Actin-related protein 2/3 complex subunit 3 poses a problem of mixed chemistry. The site considered here combines aromatic side chains, which favor burial against nonpolar partners, with arginines and lysines, whose charges need water or a polar partner. It also spans both helices and loops, so a binder has to match an uneven surface.

Target sequence: MRSTEHEDIIDEAIKYFRANIFFRNYDIKHDADRTLIYLTLYITECLRRLQKCQSRVQAQKELAALAISTFPIPGEADFPLNGMFAKPTVSEVEKMKQYLEQLRKECSDRMVDRVIDPETDKPSKWWLCFVRRRFMDKSLLNIGSL

Starting 71-residue minibinder: MYEEKIKKVAKEIAESPYRPKRLLKEVADLIDKENESESIKLLAKELSKYGIWGFKFDENKDLIEVEAKFN

The two are predicted to dock like this:
């Protein structure tokens, strides 16, 4: 089935990831920019996980597992974008977690389709070459802190 | 011209403290619509001349990795 012509925020983040990664700074003008920054950081985590994948099937499994793993949310000490996101109220916390998890799940699915080269069944090196770039010097997970 | 466009784009990236949407779209189009491997390699090569980003190339001058510089 052909996709619609409407790009959502996830499509935008993936489409521009390899352009954004070359820039030093990101100027936030709108709420959508905050979501794009979050997704850009998540895509970096996806690439780190994809480095070790040897097939599309493995990539699907690994990125699905990543999407449902524990991530910090706005207001938590280890959330890297607290200066950009409002802390949720107690009643908003669960909705925030569910929203961010849904973003990660949908992004993970689309990243597999975008990054896995159908000719080789392996992640494209033209995505993986960006794995060490820390967008805005931030990371959603503190695994690769150097 | 493709190569001259790459050089202009790299210069704008190196000199800009932020990214205008026009420039973002130009970079994305170079990678997605023109030539994926060559655009990434040439952008990385041009940006290395400005000392902003670290780039690793293999023995055949193919890009291996993009790294942030911490200077």
């Amino acid at each position: 089935m052909r996709s619609t012509e409407h790009e959502d925020i996830i499509d935008e983040a993936i489409k521009y990831f390899r352009a954004n990664i070359f820039f030093r700074n990101y100027d936030i003008k709108h709420d959508a920019d905050r979501t794009l920054i979050y997704l850009t950081l998540y895509i970096t985590e996806c690439l780190r996980r994809l480095q070790k994948c040897q097939s599309r099937v493995q990539a699907q499994k690994e990125l699905a597992a990543l999407a449902i793993s524990t991530f910090p949310i706005p207001g938590e000490a280890d959330f890297p974008l607290n200066g950009m996101f409002a802390k949720p109220t107690v009643s908003e916390v669960e909705k925030m977690k569910q929203y961010l998890e849904q973003l990660r799940k949908e992004c993970s699915d689309r990243m597999v389709d975008r990054v896995i080269d159908p000719e080789t069944d392996k992640p494209s090196k033209w995505w993986l070459c960006f794995v060490r770039r820390r967008f805005m010097d931030k990371s959603l997970l503190n695994i690769g802190s150097l | 011209m493709y190569e001259e466009k790459i050089k202009k784009v790299a210069k704008e990236i190196a000199e800009s403290p932020y990214r205008p949407k026009r420039l973002l779209k130009e970079v994305a189009d170079l990678i997605d619509k023109e030539n994926e491997s060559e655009s990434i390699k040439l952008l990385a090569k041009e940006l290395s001349k400005y000392g902003i980003w670290g780039f690793k190339f293999d023995e055949n001058k193919d890009l291996i990795e993009v790294e942030a510089k911490f200077n």

Every structure and binding effect described here was computed, not measured. Each round mutated the best design so far, called the parent, and was compared with it.

## Round 1

The binder bearing A28P + K41M was predicted to fall far short of the parent. In the parent, helix 2's Ala28 lay against target Tyr16, and helix 3's Lys41 against target Trp126. The variant had no reliable pose. Proline may have disrupted helix 2, but the mutations were not separated.

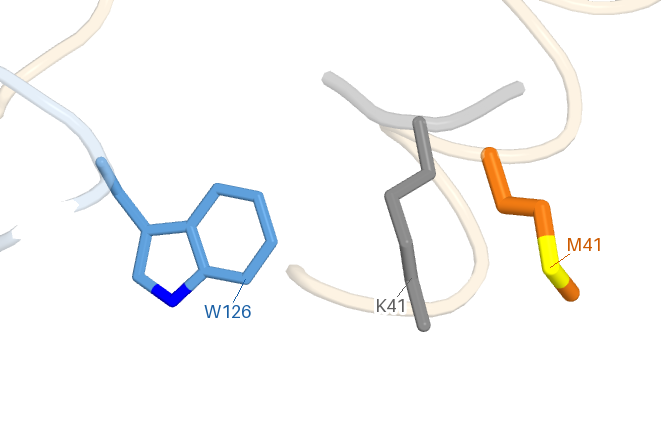
K41M beside target Trp126, with the variant laid onto the parent's pose; old side chains are gray, new ones orange and target residues blue. The close-ups each come from a single predicted structure, whose polar contacts are dashed; the discussion ignores those that don't recur across predictions.

## Round 2

With L24F + S37V + I52D installed, the design was predicted to be a much inferior binder. Its Leu24 had nestled among target Tyr16, Ala19, Asn20 and Phe23, while Ser37 met target Trp126 and Ile52 grazed target Arg24. No dependable complex emerged. A phenyl ring may have crowded the leucine's niche, though either other mutation could have contributed.

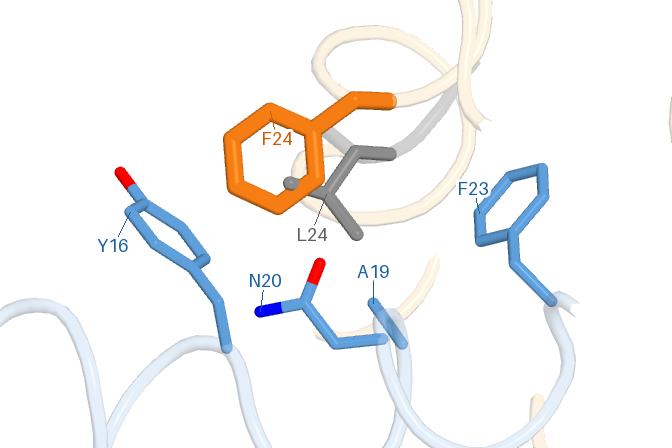
L24F with target Tyr16, Ala19, Asn20 and Phe23.

## Round 3

R19K + K25L + S37N sharply weakened predicted affinity. The binder's loop residue Arg19 had hydrogen-bonded to target Asn20 and rested on target Phe23 and Tyr26, while Lys25 brushed target Tyr16 and Ser37 met target Trp126. Lysine keeps arginine's charge without its flat hydrogen-bonding group, but the variant's placement was too uncertain to assign a cause.

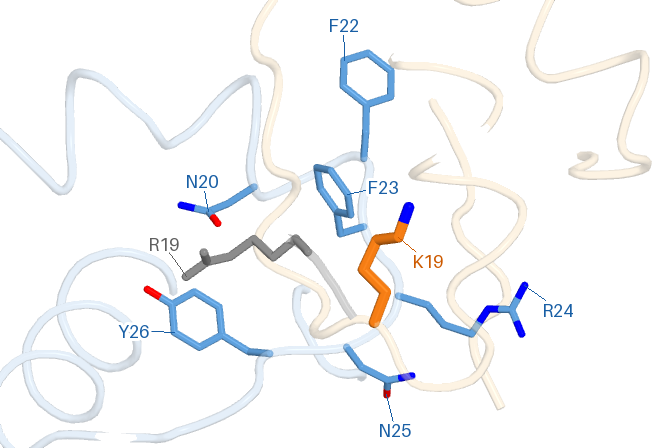
R19K laid onto the parent's pose, with target Asn20, Phe22, Phe23, Arg24, Asn25 and Tyr26.

## Round 4

Relative to the parent, R19N + S37G + L63P seemed to favor complex formation in the model, and the variant became the parent. Binder Asn19 kept arginine's contacts and added a hydrogen bond to the backbone of target Asp27. Nearby, binder Pro17 gained a backbone-to-backbone bond with target Asn25, and Tyr18 settled against target Asn25 and Tyr26.

Binder Gly37 only skimmed target Trp126, while Pro63 reached that ring and retained leucine's contact with target Cys129. The short amide plausibly let the loops draw together, although credit belonged to the set.

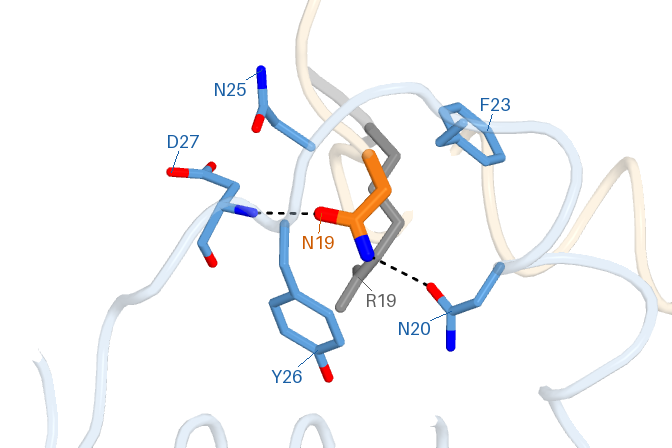
R19N with target Asn20, Phe23, Asn25, Tyr26 and Asp27.

## Round 5

The binder bearing I40F badly underperformed the parent in the prediction. Its Ile40, in helix 3, had fitted against target Trp126 and Phe130, and phenylalanine left no credible pose. This aromatic patch apparently needed a particular shape as well as hydrophobicity.

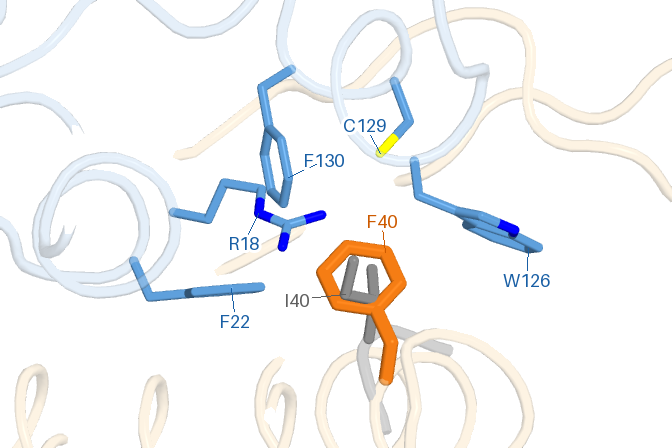
I40F laid onto the parent's pose, with target Arg18, Phe22, Trp126, Cys129 and Phe130.

## Round 6

With W53F + G54D installed, the design was predicted to be a superior binder, and both mutations were carried forward. In the binder's first strand, Phe53 kept tryptophan's packing on target Phe22 but surrendered its hydrogen bond to that residue's backbone. Neither glycine nor aspartate at binder position 54 made steady contact.

Binder Ser16 and Phe70 gained contact with target Phe23, and Asn71 hydrogen-bonded to target Arg24. The smaller ring may have let its neighbors settle closer, though an indirect effect of Asp54 remained possible.

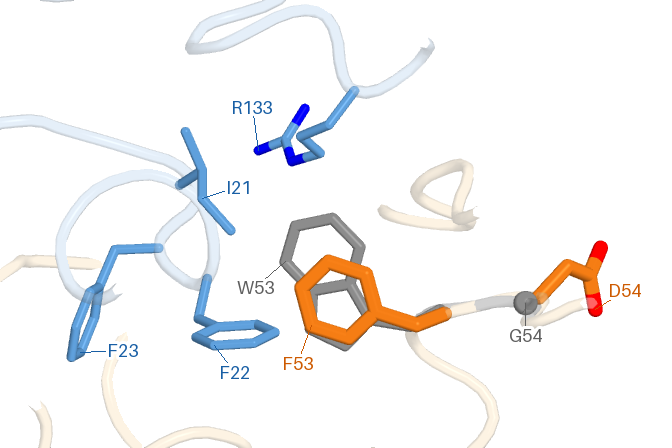
W53F + G54D with target Ile21, Phe22, Phe23 and Arg133.

## Round 7

P17E + N19H + G37F greatly reduced predicted affinity. Binder Glu17 lost proline's backbone bonds to target Asn25. His19 still lay on target Phe23 and Tyr26 but lacked asparagine's bonds to target Asn20 and Asp27. Binder Phe37 added packing on target Trp126, which apparently could not offset the loss of the loop's hydrogen bonds.

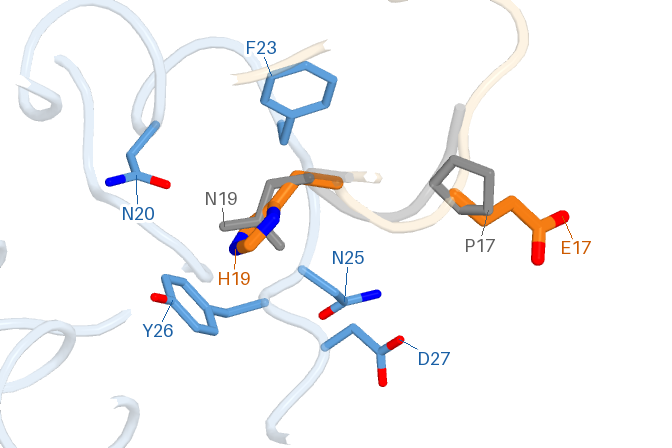
N19H + P17E with target Asn20, Phe23, Asn25, Tyr26 and Asp27.

## Round 8

Relative to the parent, G37V + P63R + E65I strongly disfavored the modelled complex. Binder Val37 gained packing on target Trp126, but Arg63 gave up proline's contact with that ring and brought positive charge near target Arg132. Binder Ile65 also removed glutamate's salt bridge to that arginine. Trading attraction for repulsion was a likely cause.

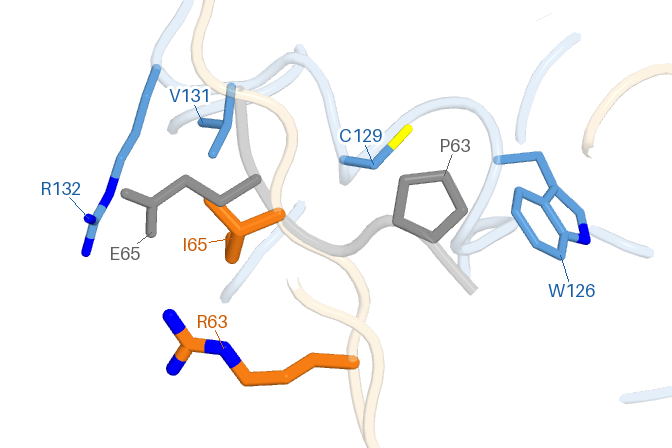
E65I + P63R with target Trp126, Cys129, Val131 and Arg132.

## Round 9

The binder bearing K25V was predicted to outperform the parent and replaced it. Like lysine, valine at this helix 2 position lay against target Tyr16. Binder Lys21 now joined it there, and Val27 reached target Phe22. A compact, uncharged side chain may have seated the helix better. Leucine's showing in round 3 was no counterexample, since it came with other mutations.

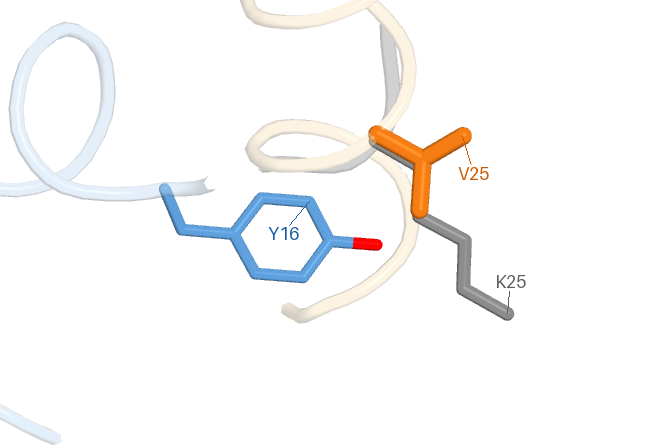
K25V beside target Tyr16.

## Round 10

With I31R + I40M + F53M installed, the design was expected to be a far poorer binder, and it had no trustworthy pose. Its Ile31 had packed on target Arg18, Ile40 on target Trp126 and Phe130, and Phe53 on target Phe22 and Arg133. An arginine facing Arg18 could have been repelled, and flexible methionines may have filled the other spaces poorly. These effects could not be disentangled.

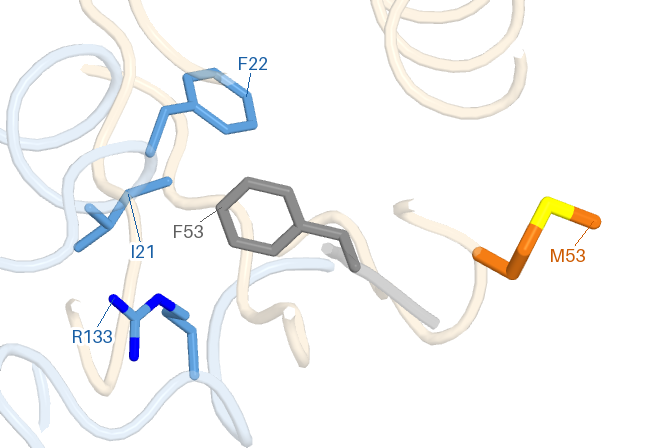
F53M laid onto the parent's pose, with target Ile21, Phe22 and Arg133.

## Round 11

I64A steeply lowered predicted affinity. Binder Ile64, in strand 2, had only grazed target Leu128 and Cys129, and alanine made no steady contact, too small a difference to explain the result. However, binder Asp62 lost its salt bridge to target Lys125 and its packing on Trp126. The isoleucine may have supported the adjoining loop.

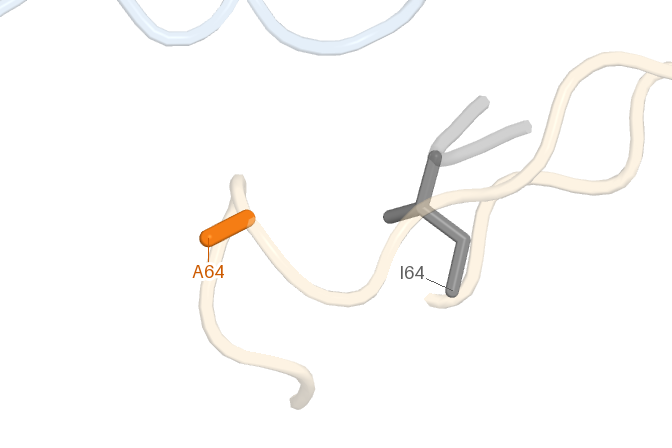
I64A, with the old binder laid onto the new pose and no target residue close enough to draw.

## Round 12

Relative to the parent, K41Y appeared to disfavor complex formation heavily in the prediction. Binder Lys41 had lain against target Trp126, whereas tyrosine found no lasting partner. Binder Asp62 also left that ring, and Glu67 lost its salt bridge to target Arg132. Lysine's flexible, positively charged chain probably suited the indole, and neither tyrosine nor round 1's methionine showed that it could be replaced.

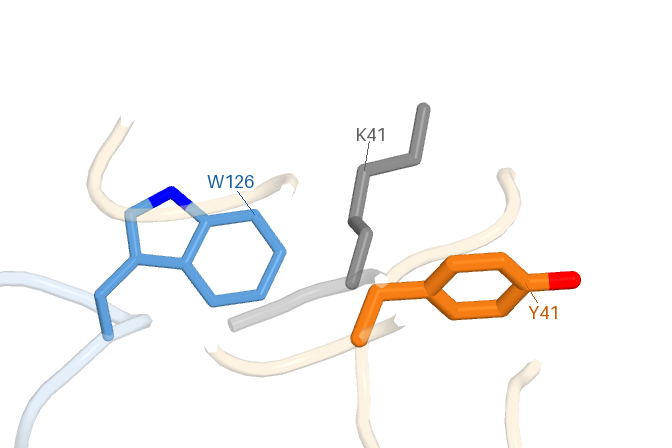
K41Y beside target Trp126.

## Round 13

The binder bearing K21A + F55L + V66L was predicted to trail the parent by a wide margin. Its Ala21 lost lysine's salt bridge to target Glu12 and packing on Tyr16, and Leu55 lost a faint contact with target Phe22. Binder Leu66 kept valine's packing on target Phe130 and backbone bond to Cys129, but not the bond to Arg133. Losses on both helix and strand may have added up.

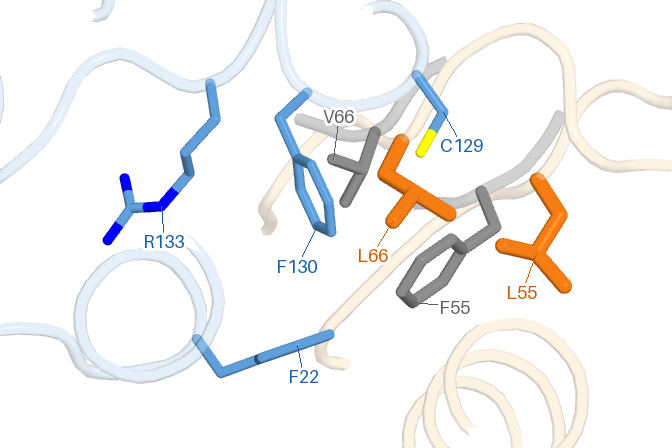
V66L + F55L with target Phe22, Cys129, Phe130 and Arg133.

## Round 14

With V27Y + D62W + A68D installed, the design was modelled as a much weaker binder. Its Tyr27 lost valine's hold on target Ala19 and Phe22, perhaps through excess bulk. Binder Trp62 still touched target Trp126 but could not replace aspartate's salt bridge to Lys125. Binder Asp68 turned alanine's packing on target Arg133 into a salt bridge, which did not rescue the set.

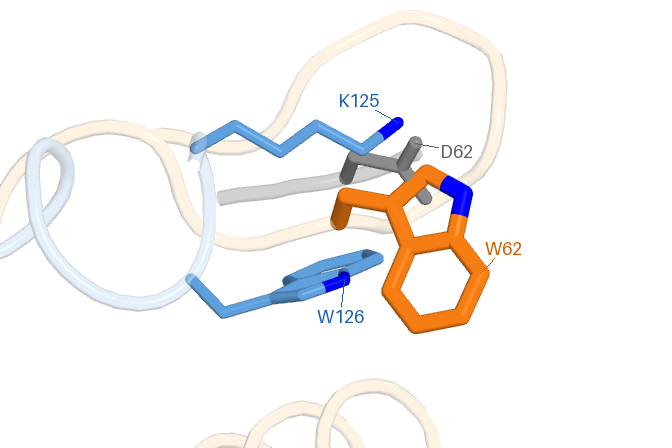
D62W with target Lys125 and Trp126.

## Round 15

I13V + E36K + D62P severely weakened predicted affinity and left the pose unresolved. Binder Ile13, in helix 1, had rested on target Phe22 and Phe23. Glu36 and Asp62 had flanked target Trp126, pairing with target Arg18 and Lys125 respectively. Removing both acids and reversing one charge probably clashed with this basic surface, though the shorter valine may also have mattered.

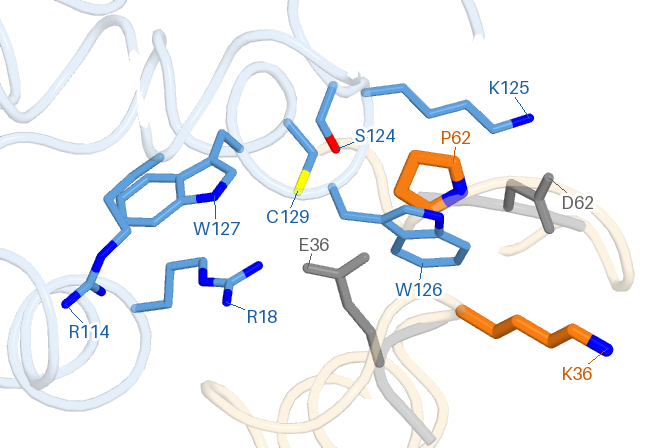
E36K + D62P with target Arg18, Arg114, Ser124, Lys125, Trp126, Trp127 and Cys129.

## Round 16

Relative to the parent, L47I seemed to disfavor the computed complex. Both side chains reached target Phe22 from the binder's third helix, so the direct contact did not explain the decline. Binder Val27 lost target Phe22, and Asp32 lost its salt bridge to target Arg114. Branching nearer the backbone may have shifted the helices.

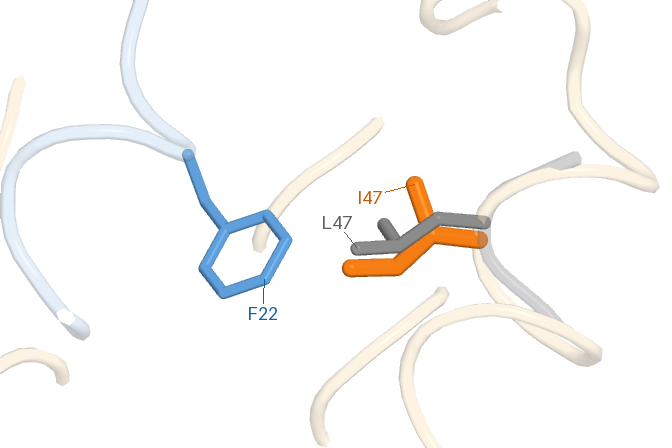
L47I beside target Phe22.

## Round 17

The binder bearing E36A was predicted to underperform the parent. Its Glu36 had formed a salt bridge with target Arg18 and leaned on Trp126, whereas alanine only brushed the arginine. This single mutation suggested that glutamate's charge, its reach or both were useful, in keeping with round 15.

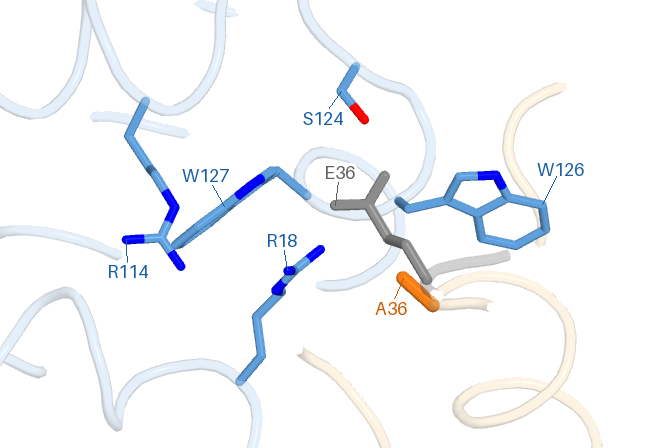
E36A with target Arg18, Arg114, Ser124, Trp126 and Trp127.

## Round 18

With A28L installed, the design was predicted to be a far inferior binder. Leucine extended alanine's contact with target Tyr16 to Lys15 and Ala19. Yet binder Val25 left that tyrosine, and salt bridges from binder Lys21 to target Glu12 and from binder Asp32 to target Arg114 disappeared. The added bulk probably displaced helix 2, so more local contact gave a poorer overall fit.

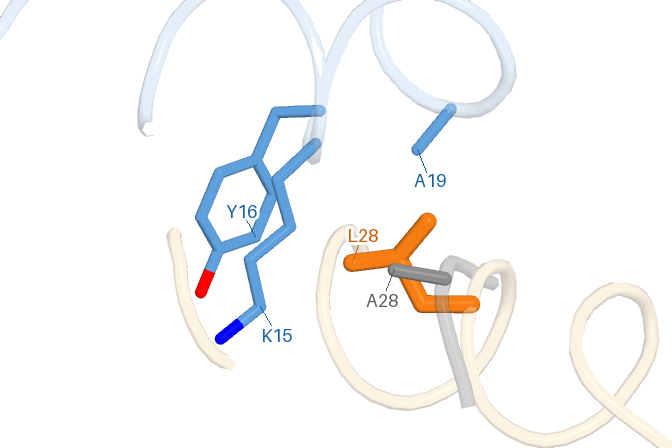
A28L with target Lys15, Tyr16 and Ala19.

## The resulting design

The best design came from round 9 and carried R19N + K25V + S37G + W53F + G54D + L63P. It was predicted to bind far better than the start, with a confidently modelled interface.

Final sequence: MYEEKIKKVAKEIAESPYNPKRLLVEVADLIDKENEGESIKLLAKELSKYGIFDFKFDENKDPIEVEAKFN

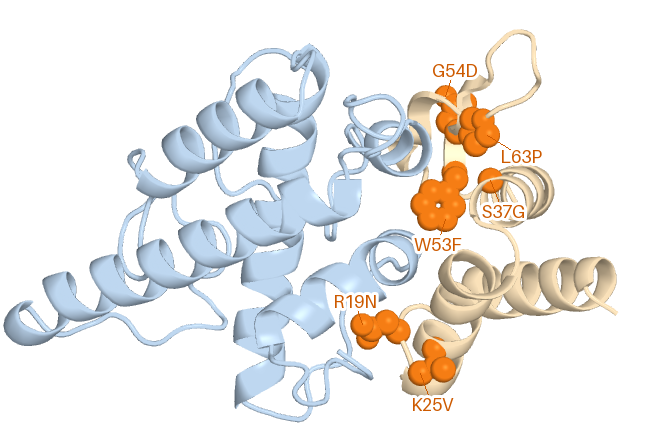
The whole final complex, with the target pale blue, the binder pale orange and side chains that differ from the start as orange spheres.

## What the target wants

The predictions favored closely fitted nonpolar side chains on the target's aromatics. Binder Ile13, Leu24, Val27, Leu47 and Phe53 covered target Phe22 and Phe23, while Val25 and a small Ala28 met target Tyr16. Binder Ile40, Lys41 and Pro63 surrounded target Trp126. Glycine was favored at binder position 37, though only tested in combination.

They also favored matched charges: binder Asp32 and Glu36 at target Arg18, Asp62 at target Lys125, Glu65 and Glu67 at target Arg132, and Lys21 at target Glu12. Hydrogen bonds secured both flanks, from binder Pro17 and Asn19 to target Asn20, Asn25 and Asp27, and from the binder's Val66 backbone to target Cys129 and Arg133.

The changes to avoid, by these predictions, were extra bulk at binder positions 28 and 40, tyrosine at 41, isoleucine at 47, and trimming Glu36 or Ile64 to alanine. Positive charge facing the target's arginines also looked unfavorable, although that evidence came from combined mutations.